# Sequence changes at a nanobody interface with a Bacilli transposase

## Target and site

The target is a transposase from Bacilli, an enzyme of the family that moves DNA elements from place to place; the chain shown may be only one of its domains.

Target sequence: MLNRNFEAKKPNQKWFTDISYLNYGKGQKAYISAIIDRYDLSIVAYKVSKRNDLKLVMDTLRLALQNNDVSNTVIHSDRGFQYTSKHYKKYLDTNNVKISMS

The binder is a nanobody, a single antibody domain that makes most of its contacts through three loops, CDR1 to CDR3. Residues in both chains are numbered sequentially along the sequence shown.

Starting binder sequence: EVQLQASGGGLVQAGGSLRLSCAASRSTGVFLTFGWYRQAPGKQRELVASIFIVGLTEYPDSVKGRFAISRDNAENTVYLQMNSLKPEDTAVYYCNTRRSGLREFWGQGTQVTVSS

Computed backbone of the complex, before any changes:
């Protein structure tokens, strides 16, 4: 069904999440966690941190869920260590958000 | 697997312009950041532009005001508009992106040569 093309037909159906970094100042990095709505490529939530850790991901996730109706949402990520953690899974399960990983 | 293809390099006279493009392979996700880097013979690779999905950009002083990075999120493509080119801009230009495991994915370079 949707798993072949990952299209979303309305807001909050399919979210993508990922982490990247930006260089700033001399030799400094800032890590960015973002959740993107596949429907219109809008940014659902993002957070920036000096540390690439689970807290960064969880803070981003909490912000996204508190501001949106996620009753029919699937969130997709790669298999990074943050997304395979038990805390990540438990939080999404408690909120009835389905998890997809590639 | 992410594959990046950079293009648009060439030979140009000083004061001229070039536009580089870099297309990322289809993916089930989106790319949060793209960067353009360059490396001249015998020098270390250096960042020349970066862009975040929210449109935030960063440039080193050496190219600020002359280079502009942009992106087309629907096509997973990043561009570098290079204006007022100088001979010291001569280098191989590379695009890159990063994923959550901080795995870096690099395109093949495209040569830019600026004649005096």
């Amino acid at each position: 069904m949707l798993n072949r093309n990952f299209e979303a037909k309305k807001p909050n159906q399919k979210w993508f999440t990922d982490i990247s970094y930006l260089n700033y100042g001399k030799g400094q990095k800032a890590y960015i966690s973002a959740i993107i709505d596949r429907y219109d490529l809008s940014i659902v939530a993002y957070k920036v941190s000096k540390r690439n850790d689970l807290k960064l991901v969880m803070d981003t996730l909490r912000l996204a869920l508190q501001n949106n109706d996620v009753s029919n949402t699937v969130i997709h990520s790669d298999r990074g260590f943050q997304y395979t953690s038990k805390h990540y899974k438990k939080y999404l399960d408690t909120n009835n958000v389905k998890i997809s990983m590639s | 697997e992410v594959q990046l293809q950079a293009s648009g390099g060439g030979l140009v006279q000083a004061g001229g312009s070039l536009r580089l493009s870099c297309a990322a392979s289809r993916s089930t996700g989106v790319f949060l950041t793209f960067g353009w880097y360059r490396q001249a013979p015998g020098k270390q690779r250096e960042l020349v532009a970066s862009i975040f999905i929210v449109g935030l950009t960063e440039y080193p002083d050496s190219v600020k005001g002359r280079f502009a990075i942009s992106r087309d999120n629907a096509e997973n493509t990043v561009y570098l508009q290079m204006n007022s080119l100088k001979p010291e801009d001569t280098a191989v230009y590379y695009c890159n992106t990063r994923r959550s495991g901080l795995r870096e994915f690099w395109g093949q370079g495209t040569q830019v040569t600026v004649s005096s």

Nothing described here has been made or tested in a laboratory: the structures and the effects on binding are all computed.

The site is built mainly from target β-strands. Much of it is greasy or aromatic, with F16, I19, Y21, L22, Y24, Y31, I32, A34 and I36 on strands and I43 on a nearby loop. Two acidic residues, D18 and D78, add negative charge. In the starting model, binder L32 (CDR1) lies against D18, I19, S20, A34 and I36, while I53 and V54 (CDR2) cover I43. In CDR3, R99 forms a salt bridge with D18, S100 hydrogen-bonds to D18, I19 and D78, and R98 and E104 both hydrogen-bond to Y21.

Each round below applies one or more edits to the parent sequence, meaning the best design so far.

## Round 1: S27G/L32Q/E104P

This round edits both ends of the interface. In CDR1, S27 has no steady target contact, while L32 sits in the greasy patch around I19, A34 and I36. In CDR3, E104 hydrogen-bonds to target Y21.

The modelling expects S27G/L32Q/E104P to leave a weaker binder, so the parent sequence stands. The variant's predicted placement is too uncertain for its contacts to be read. A polar glutamine probably suits the greasy patch poorly, and proline cannot replace glutamate's hydrogen bond, but the round does not separate the edits.

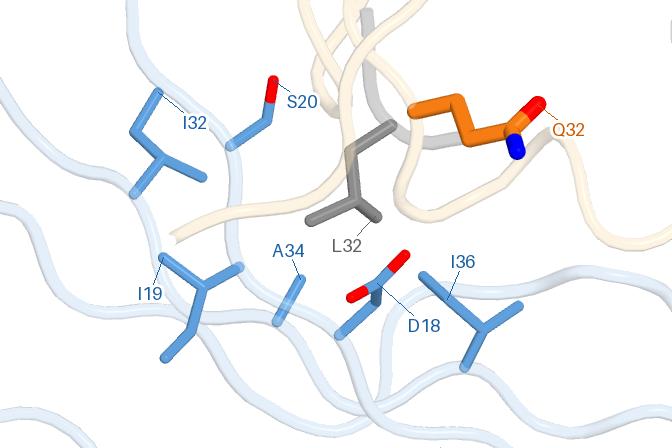
Close-up of L32Q laid onto the earlier design's pose, with the old side chain in gray, the new one in orange and target residues D18, I19, S20, I32, A34 and I36 in blue. Dashes in these pictures mark polar contacts in a single prediction; a bond that most other predictions lack is treated as absent in the text.

## Round 2: R98I

R98, in CDR3, lies against target Y21 and hydrogen-bonds to it. The edit swaps a long, charged side chain for a compact, greasy one.

It seems that R98I, when placed in the parent sequence, is favorable to predicted binding, and it is carried forward. I98 still rests on Y21, and its backbone now hydrogen-bonds to S20. Binder L102 also reaches Y21, while S100 loses its side-chain hydrogen bond to D18. A plausible reason is that a greasy side chain suits the tyrosine ring without burying a charge.

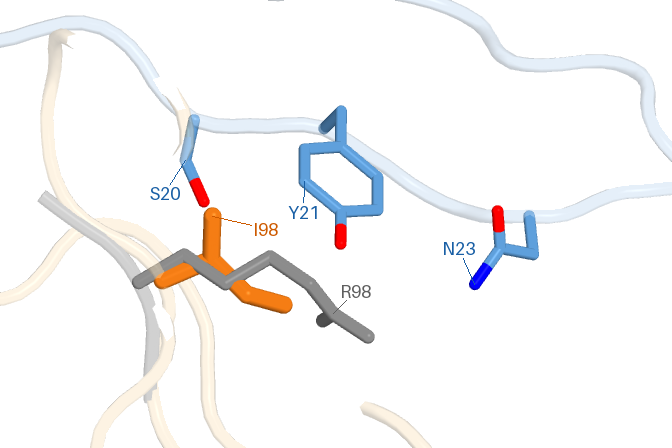
Close-up of R98I beside target residues S20, Y21 and N23.

## Round 3: G29T/F52N/R99K

One edit falls in each loop. G29 (CDR1) only grazes target F16, F52 (CDR2) rests on L22, and R99 (CDR3) forms the salt bridge with D18.

The G29T/F52N/R99K variant probably binds far less strongly, according to the prediction, and is set aside. No reliable set of new contacts emerges. K99 keeps the positive charge, so loss of charge at that position cannot be the explanation; replacing aromatic F52 with polar asparagine may contribute, though nothing here isolates it.

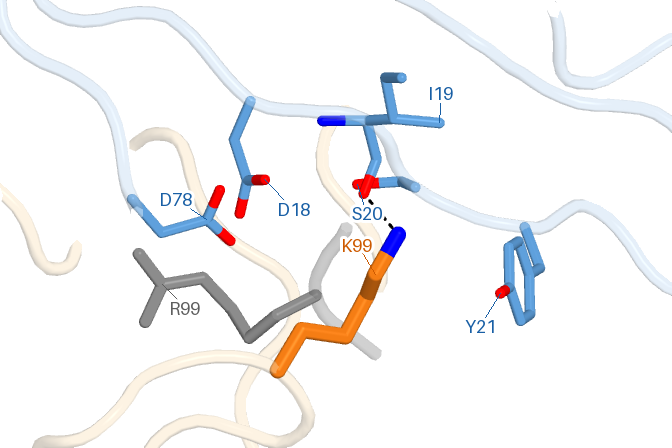
Close-up of R99K beside target residues D18, I19, S20, Y21 and D78.

## Round 4: T28S/L32G/I53Y

T28 (CDR1) lightly touches target F16, H76 and S102. L32 fills the patch formed by D18, I19, S20, A34 and I36, and I53 (CDR2) rests on I36.

Relative to the parent sequence, T28S/L32G/I53Y makes the predicted interaction with the target weaker, and the parent is kept. The binder shifts on the surface. Y53 gains contact with L41, including a hydrogen bond to its backbone, and F31 moves onto D18 and I36. In exchange, G32 merely brushes S20 and the R99 salt bridge with D18 disappears. Glycine has no side chain to fill the space leucine occupied, which may outweigh the gains at Y53.

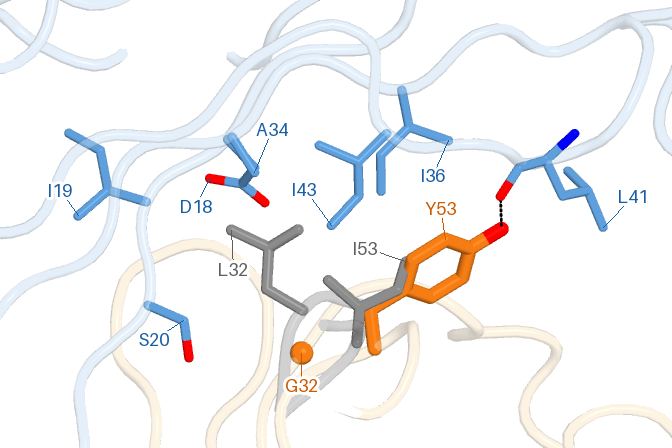
Close-up of L32G and I53Y beside target residues D18, I19, S20, A34, I36, L41 and I43.

## Round 5: V30I

V30, in CDR1, rests on target F16. Isoleucine is only slightly larger and equally greasy.

V30I is predicted to leave an equally good binder, and the parent sequence is unchanged. I30 keeps F16 and adds I36, while S100 loses its packing against I19. The similar outcome fits the similar size and character of the two side chains.

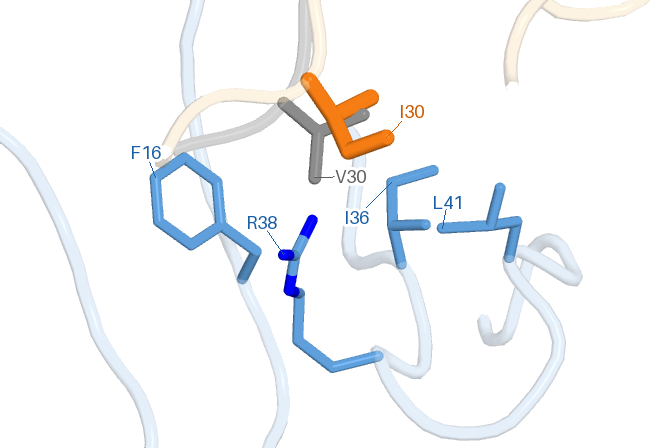
Close-up of V30I beside target residues F16, I36, R38 and L41.

## Round 6: S100T

S100, in CDR3, is held by backbone hydrogen bonds to target D18 and I19 and by a side-chain hydrogen bond to D78. Threonine keeps the hydroxyl and adds a methyl group.

It seems that S100T, when placed in the parent sequence, is strongly unfavorable to predicted binding, and it is not kept. The model no longer settles on a dependable placement. Since the hydroxyl is retained, the extra bulk is the likelier problem.

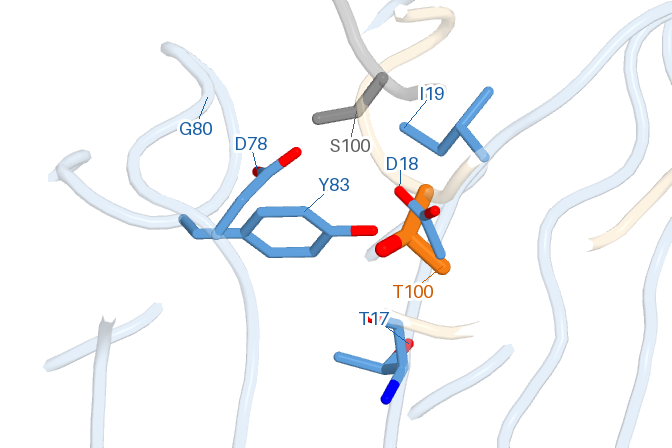
Close-up of S100T laid onto the earlier design's pose, beside target residues T17, D18, I19, D78, G80 and Y83.

## Round 7: V54G

V54, in CDR2, covers target I43 and Y46. Glycine removes that side chain entirely.

The V54G variant probably binds more strongly, by the model's estimate, and becomes the new parent sequence. G54 makes only marginal contact with I43, but the neighboring F52 moves from L22 onto I43 and Y46, and T33 now reaches L22. One reading is that removing valine makes room for the larger aromatic ring of F52.

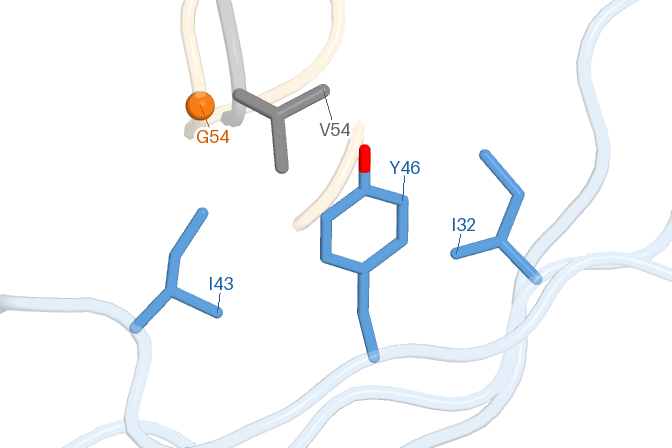
Close-up of V54G beside target residues I32, I43 and Y46.

## Round 8: S100G

S100 is edited again, this time to a smaller residue. In the parent it has backbone hydrogen bonds to target D18 and I19, plus a side-chain hydrogen bond to D78.

Relative to the parent sequence, S100G makes the predicted interaction neither stronger nor weaker, and the parent stays in place. G100 keeps the backbone hydrogen bond to D18 but loses the bonds to I19 and D78. Around it, L102 moves from Y21 to I19 and S20, I98 exchanges its backbone hydrogen bond to S20 for packing, and the R103 salt bridge with D78 is lost. The position seems to tolerate a smaller residue, perhaps because the backbone bond to D18 survives.

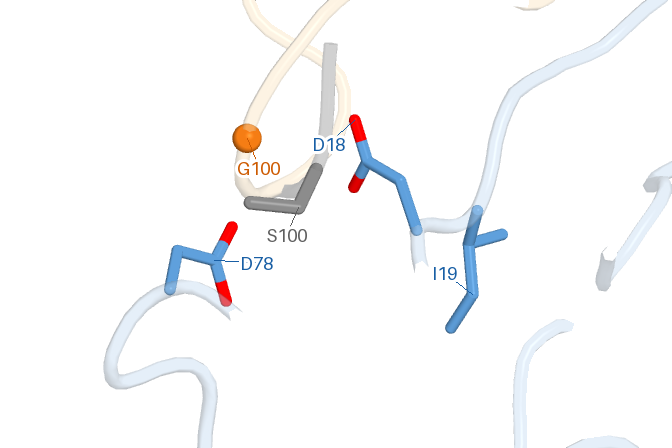
Close-up of S100G beside target residues D18, I19 and D78.

## Round 9: E58I

E58, at the edge of CDR2, lies against target Y24. The edit exchanges its negative charge for a greasy side chain.

E58I is predicted to leave a far weaker binder, and E58 stays. The model gives no trustworthy arrangement for I58. Greasy isoleucine should be compatible with an aromatic neighbor, so simple chemistry does not explain the result.

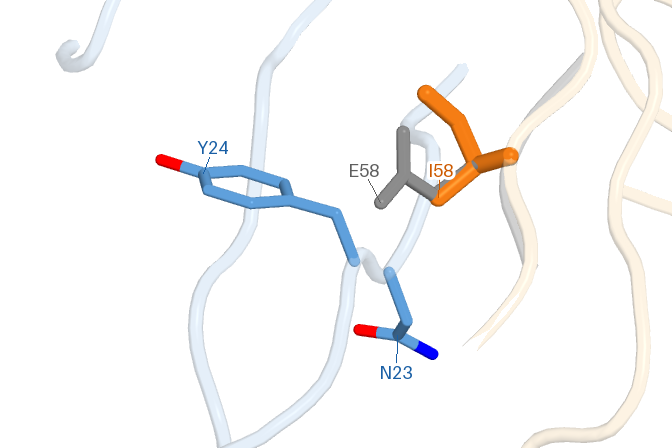
Close-up of E58I laid onto the earlier design's pose, beside target residues N23 and Y24.

## Round 10: R99Y

R99 makes the CDR3 salt bridge with target D18. Tyrosine is also large, but it is neutral.

It seems that R99Y, when placed in the parent sequence, is highly unfavorable to predicted binding, and R99 is retained. The new complex cannot be placed with confidence. The likely reason is that tyrosine cannot supply the positive charge that pairs with D18.

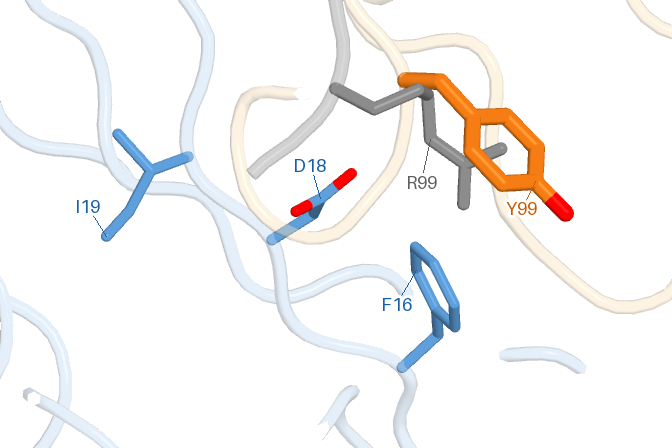
Close-up of R99Y laid onto the earlier design's pose, beside target residues F16, D18 and I19.

## Round 11: G29F/F31L/E58I

Two CDR1 edits accompany a second test of E58I. Neither G29 nor F31 has a steady target contact in the parent, while E58 lies against Y24.

The G29F/F31L/E58I variant probably binds far more strongly, as predicted, and all three edits are carried forward. F29 now rests on target F16, and I58 packs on L22 and Y24. L31 still lacks a steady contact. V30 gains L41, and R99 adds a salt bridge with D78. The new greasy contacts suit this surface, but the credit belongs to the combination; E58I fared badly alone, and the CDR1 edits were not tested without it.

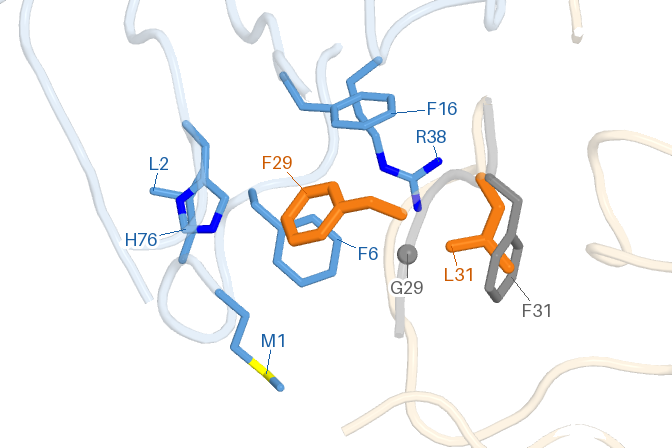
Close-up of G29F and F31L beside target residues M1, L2, F6, F16, R38 and H76.

## Round 12: V30W

V30 now touches target F16, I36 and L41. Tryptophan is greasy too, but much larger.

Relative to the parent sequence, V30W makes the predicted interaction with the target far weaker, and V30 remains. W30 holds on to F16 alone, and the salt bridge between R99 and D78 is lost. The position probably lacks room for so large a ring system.

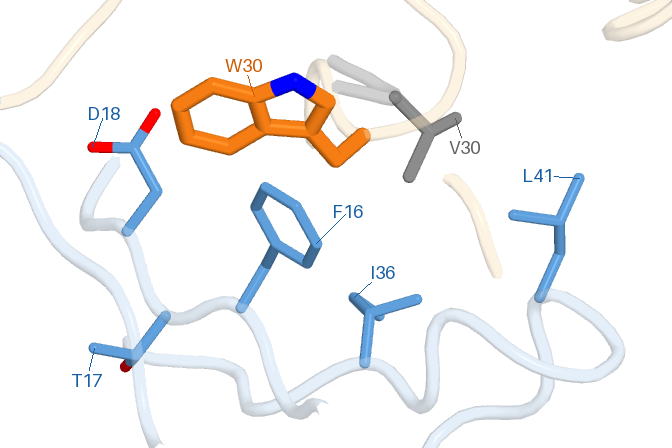
Close-up of V30W beside target residues F16, T17, D18, I36 and L41.

## Round 13: I98V

I98 lies against target Y21, with a backbone hydrogen bond to S20. Valine is slightly smaller but just as greasy.

I98V is predicted to leave an equally good binder, and I98 stays in the parent. V98 reproduces both contacts, which fits the close similarity of the two side chains.

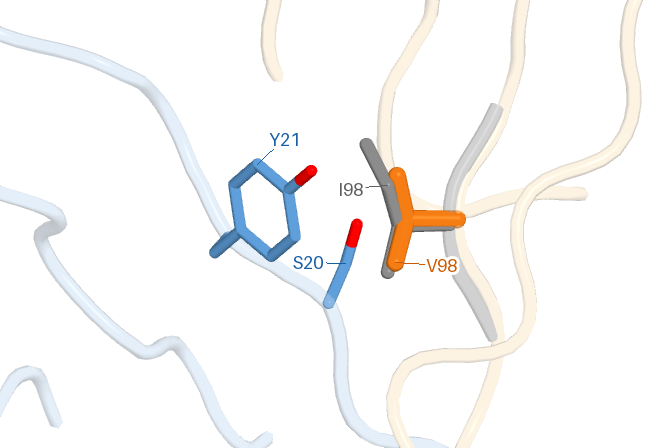
Close-up of I98V beside target residues S20 and Y21.

## Round 14: L32W

L32 still occupies the patch formed by target D18, I19, S20, A34 and I36. This edit keeps the greasy character but adds considerable bulk.

It seems that L32W, when placed in the parent sequence, is severely unfavorable to predicted binding, and L32 is kept. No firm contacts can be assigned to W32. Tryptophan is probably too large for the space that leucine fills.

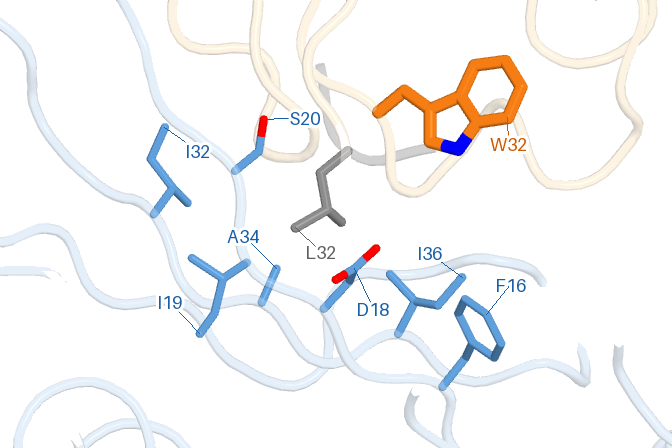
Close-up of L32W beside target residues F16, D18, I19, S20, I32, A34 and I36.

## Round 15: L32I/I58E/I98R

Two of these edits restore starting residues, E58 and R98. In the parent, L32 fills its usual patch, I58 packs on target L22 and Y24, and I98 lies on Y21 with a backbone hydrogen bond to S20.

The L32I/I58E/I98R variant probably binds far less strongly, the prediction suggests, and is not adopted. I32 loses I36, and E58 loses L22. R98 gains side-chain hydrogen bonds to Y21, yet Y37 loses its hydrogen bond to N23 and F52 loses I43. The added polar bonds may not repay the greasy contacts given up, though the three edits cannot be weighed separately.

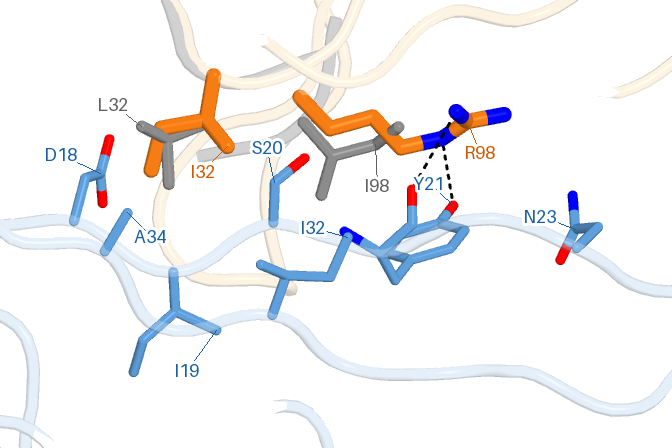
Close-up of L32I and I98R beside target residues D18, I19, S20, Y21, N23, I32 and A34.

## Round 16: I98Q

I98 is edited alone, from its greasy contact with target Y21 to a polar, uncharged side chain.

Relative to the parent sequence, I98Q makes the predicted interaction with the target much weaker, and I98 is retained. Q98 still touches Y21 and gains hydrogen bonds to its backbone, but the backbone bond to S20 is gone. T33 loses S20 and L22, and S100 loses its backbone bond to D18. Glutamine's polarity probably suits this spot less well than a greasy side chain.

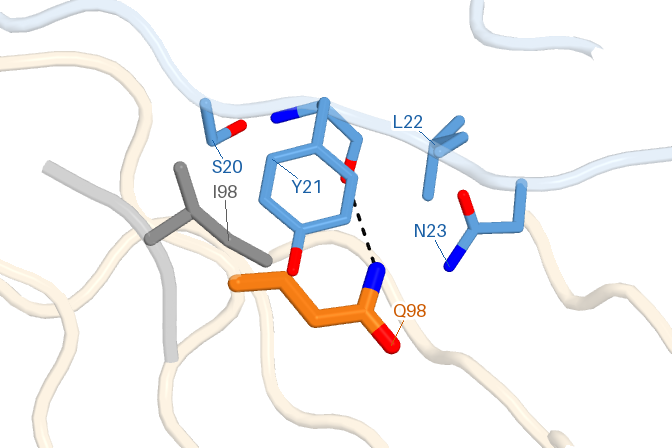
Close-up of I98Q beside target residues S20, Y21, L22 and N23.

## Round 17: F29Y/L32S/I53V

F29 rests on target F16, L32 fills the patch around I19, A34 and I36, and I53 covers I36 and I43.

F29Y/L32S/I53V is predicted to leave a far weaker binder, so the parent sequence is unchanged. The binder shifts again: Y29 leaves F16 and barely meets D18, S32 has no steady contact, and V53 keeps only I36. L31 moves onto F16, D18 and I36, while F52 loses I43. Small, polar serine probably fills the greasy patch poorly, but the other edits may share the blame.

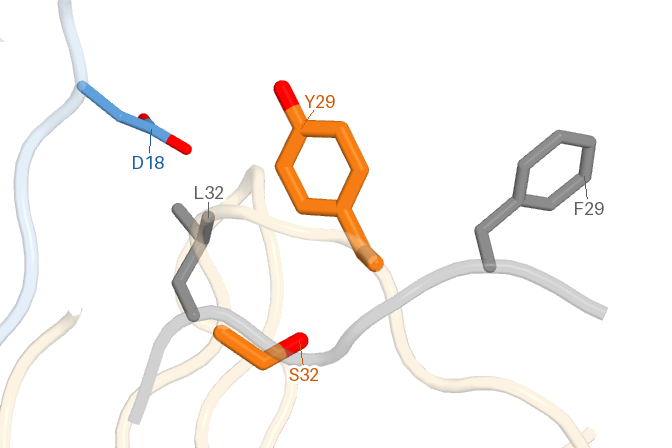
Close-up of L32S and F29Y, with the old binder laid onto the new pose, beside target residue D18.

## The best design

The best design carries G29F, F31L, V54G, E58I and R98I. It is predicted to bind far more strongly than the starting sequence, and its modelled interface is confident.

Final binder sequence: EVQLQASGGGLVQAGGSLRLSCAASRSTFVLLTFGWYRQAPGKQRELVASIFIGGLTIYPDSVKGRFAISRDNAENTVYLQMNSLKPEDTAVYYCNTIRSGLREFWGQGTQVTVSS

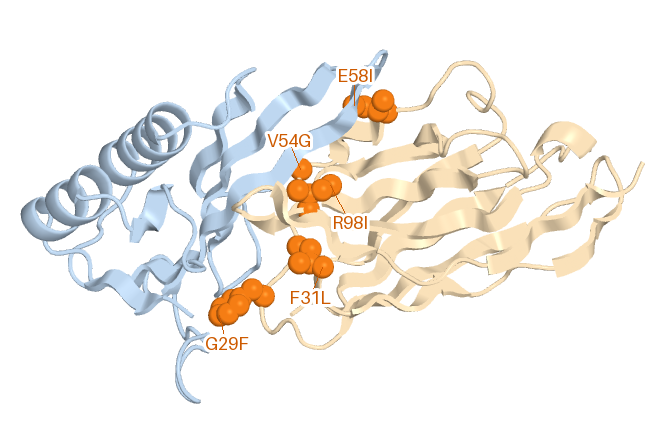
The whole final complex, with the target in pale blue, the binder in pale orange and the side chains that differ from the start shown as orange spheres.

## What this target wants from a binder

The predictions favor a greasy CDR1 and CDR2 surface beside a CDR3 that combines charge, backbone hydrogen bonds and a greasy contact.

At position 32, they favor leucine against target I19, A34 and I36. Tryptophan fails there alone; glutamine, glycine, serine and isoleucine appear only in losing combinations, so their individual costs are uncertain. Position 30 accepts valine or isoleucine but not tryptophan. In CDR2, glycine at 54 is favored, apparently leaving F52 free to cover I43 and Y46.

In CDR3, position 98 favors isoleucine or valine against Y21, and glutamine is best avoided. Arginine at 99 is favored opposite D18 and D78: tyrosine fails there alone, while lysine was tried only alongside other edits. Position 100 favors a small residue, serine or glycine, over threonine.

F29 and I58 offer greasy contacts to F16 and to L22 and Y24, but their support comes from a combination that also includes F31L. Because E58I looks harmful in one parent and belongs to a large gain in another, the broader lesson is that an edit's predicted value depends on the sequence around it.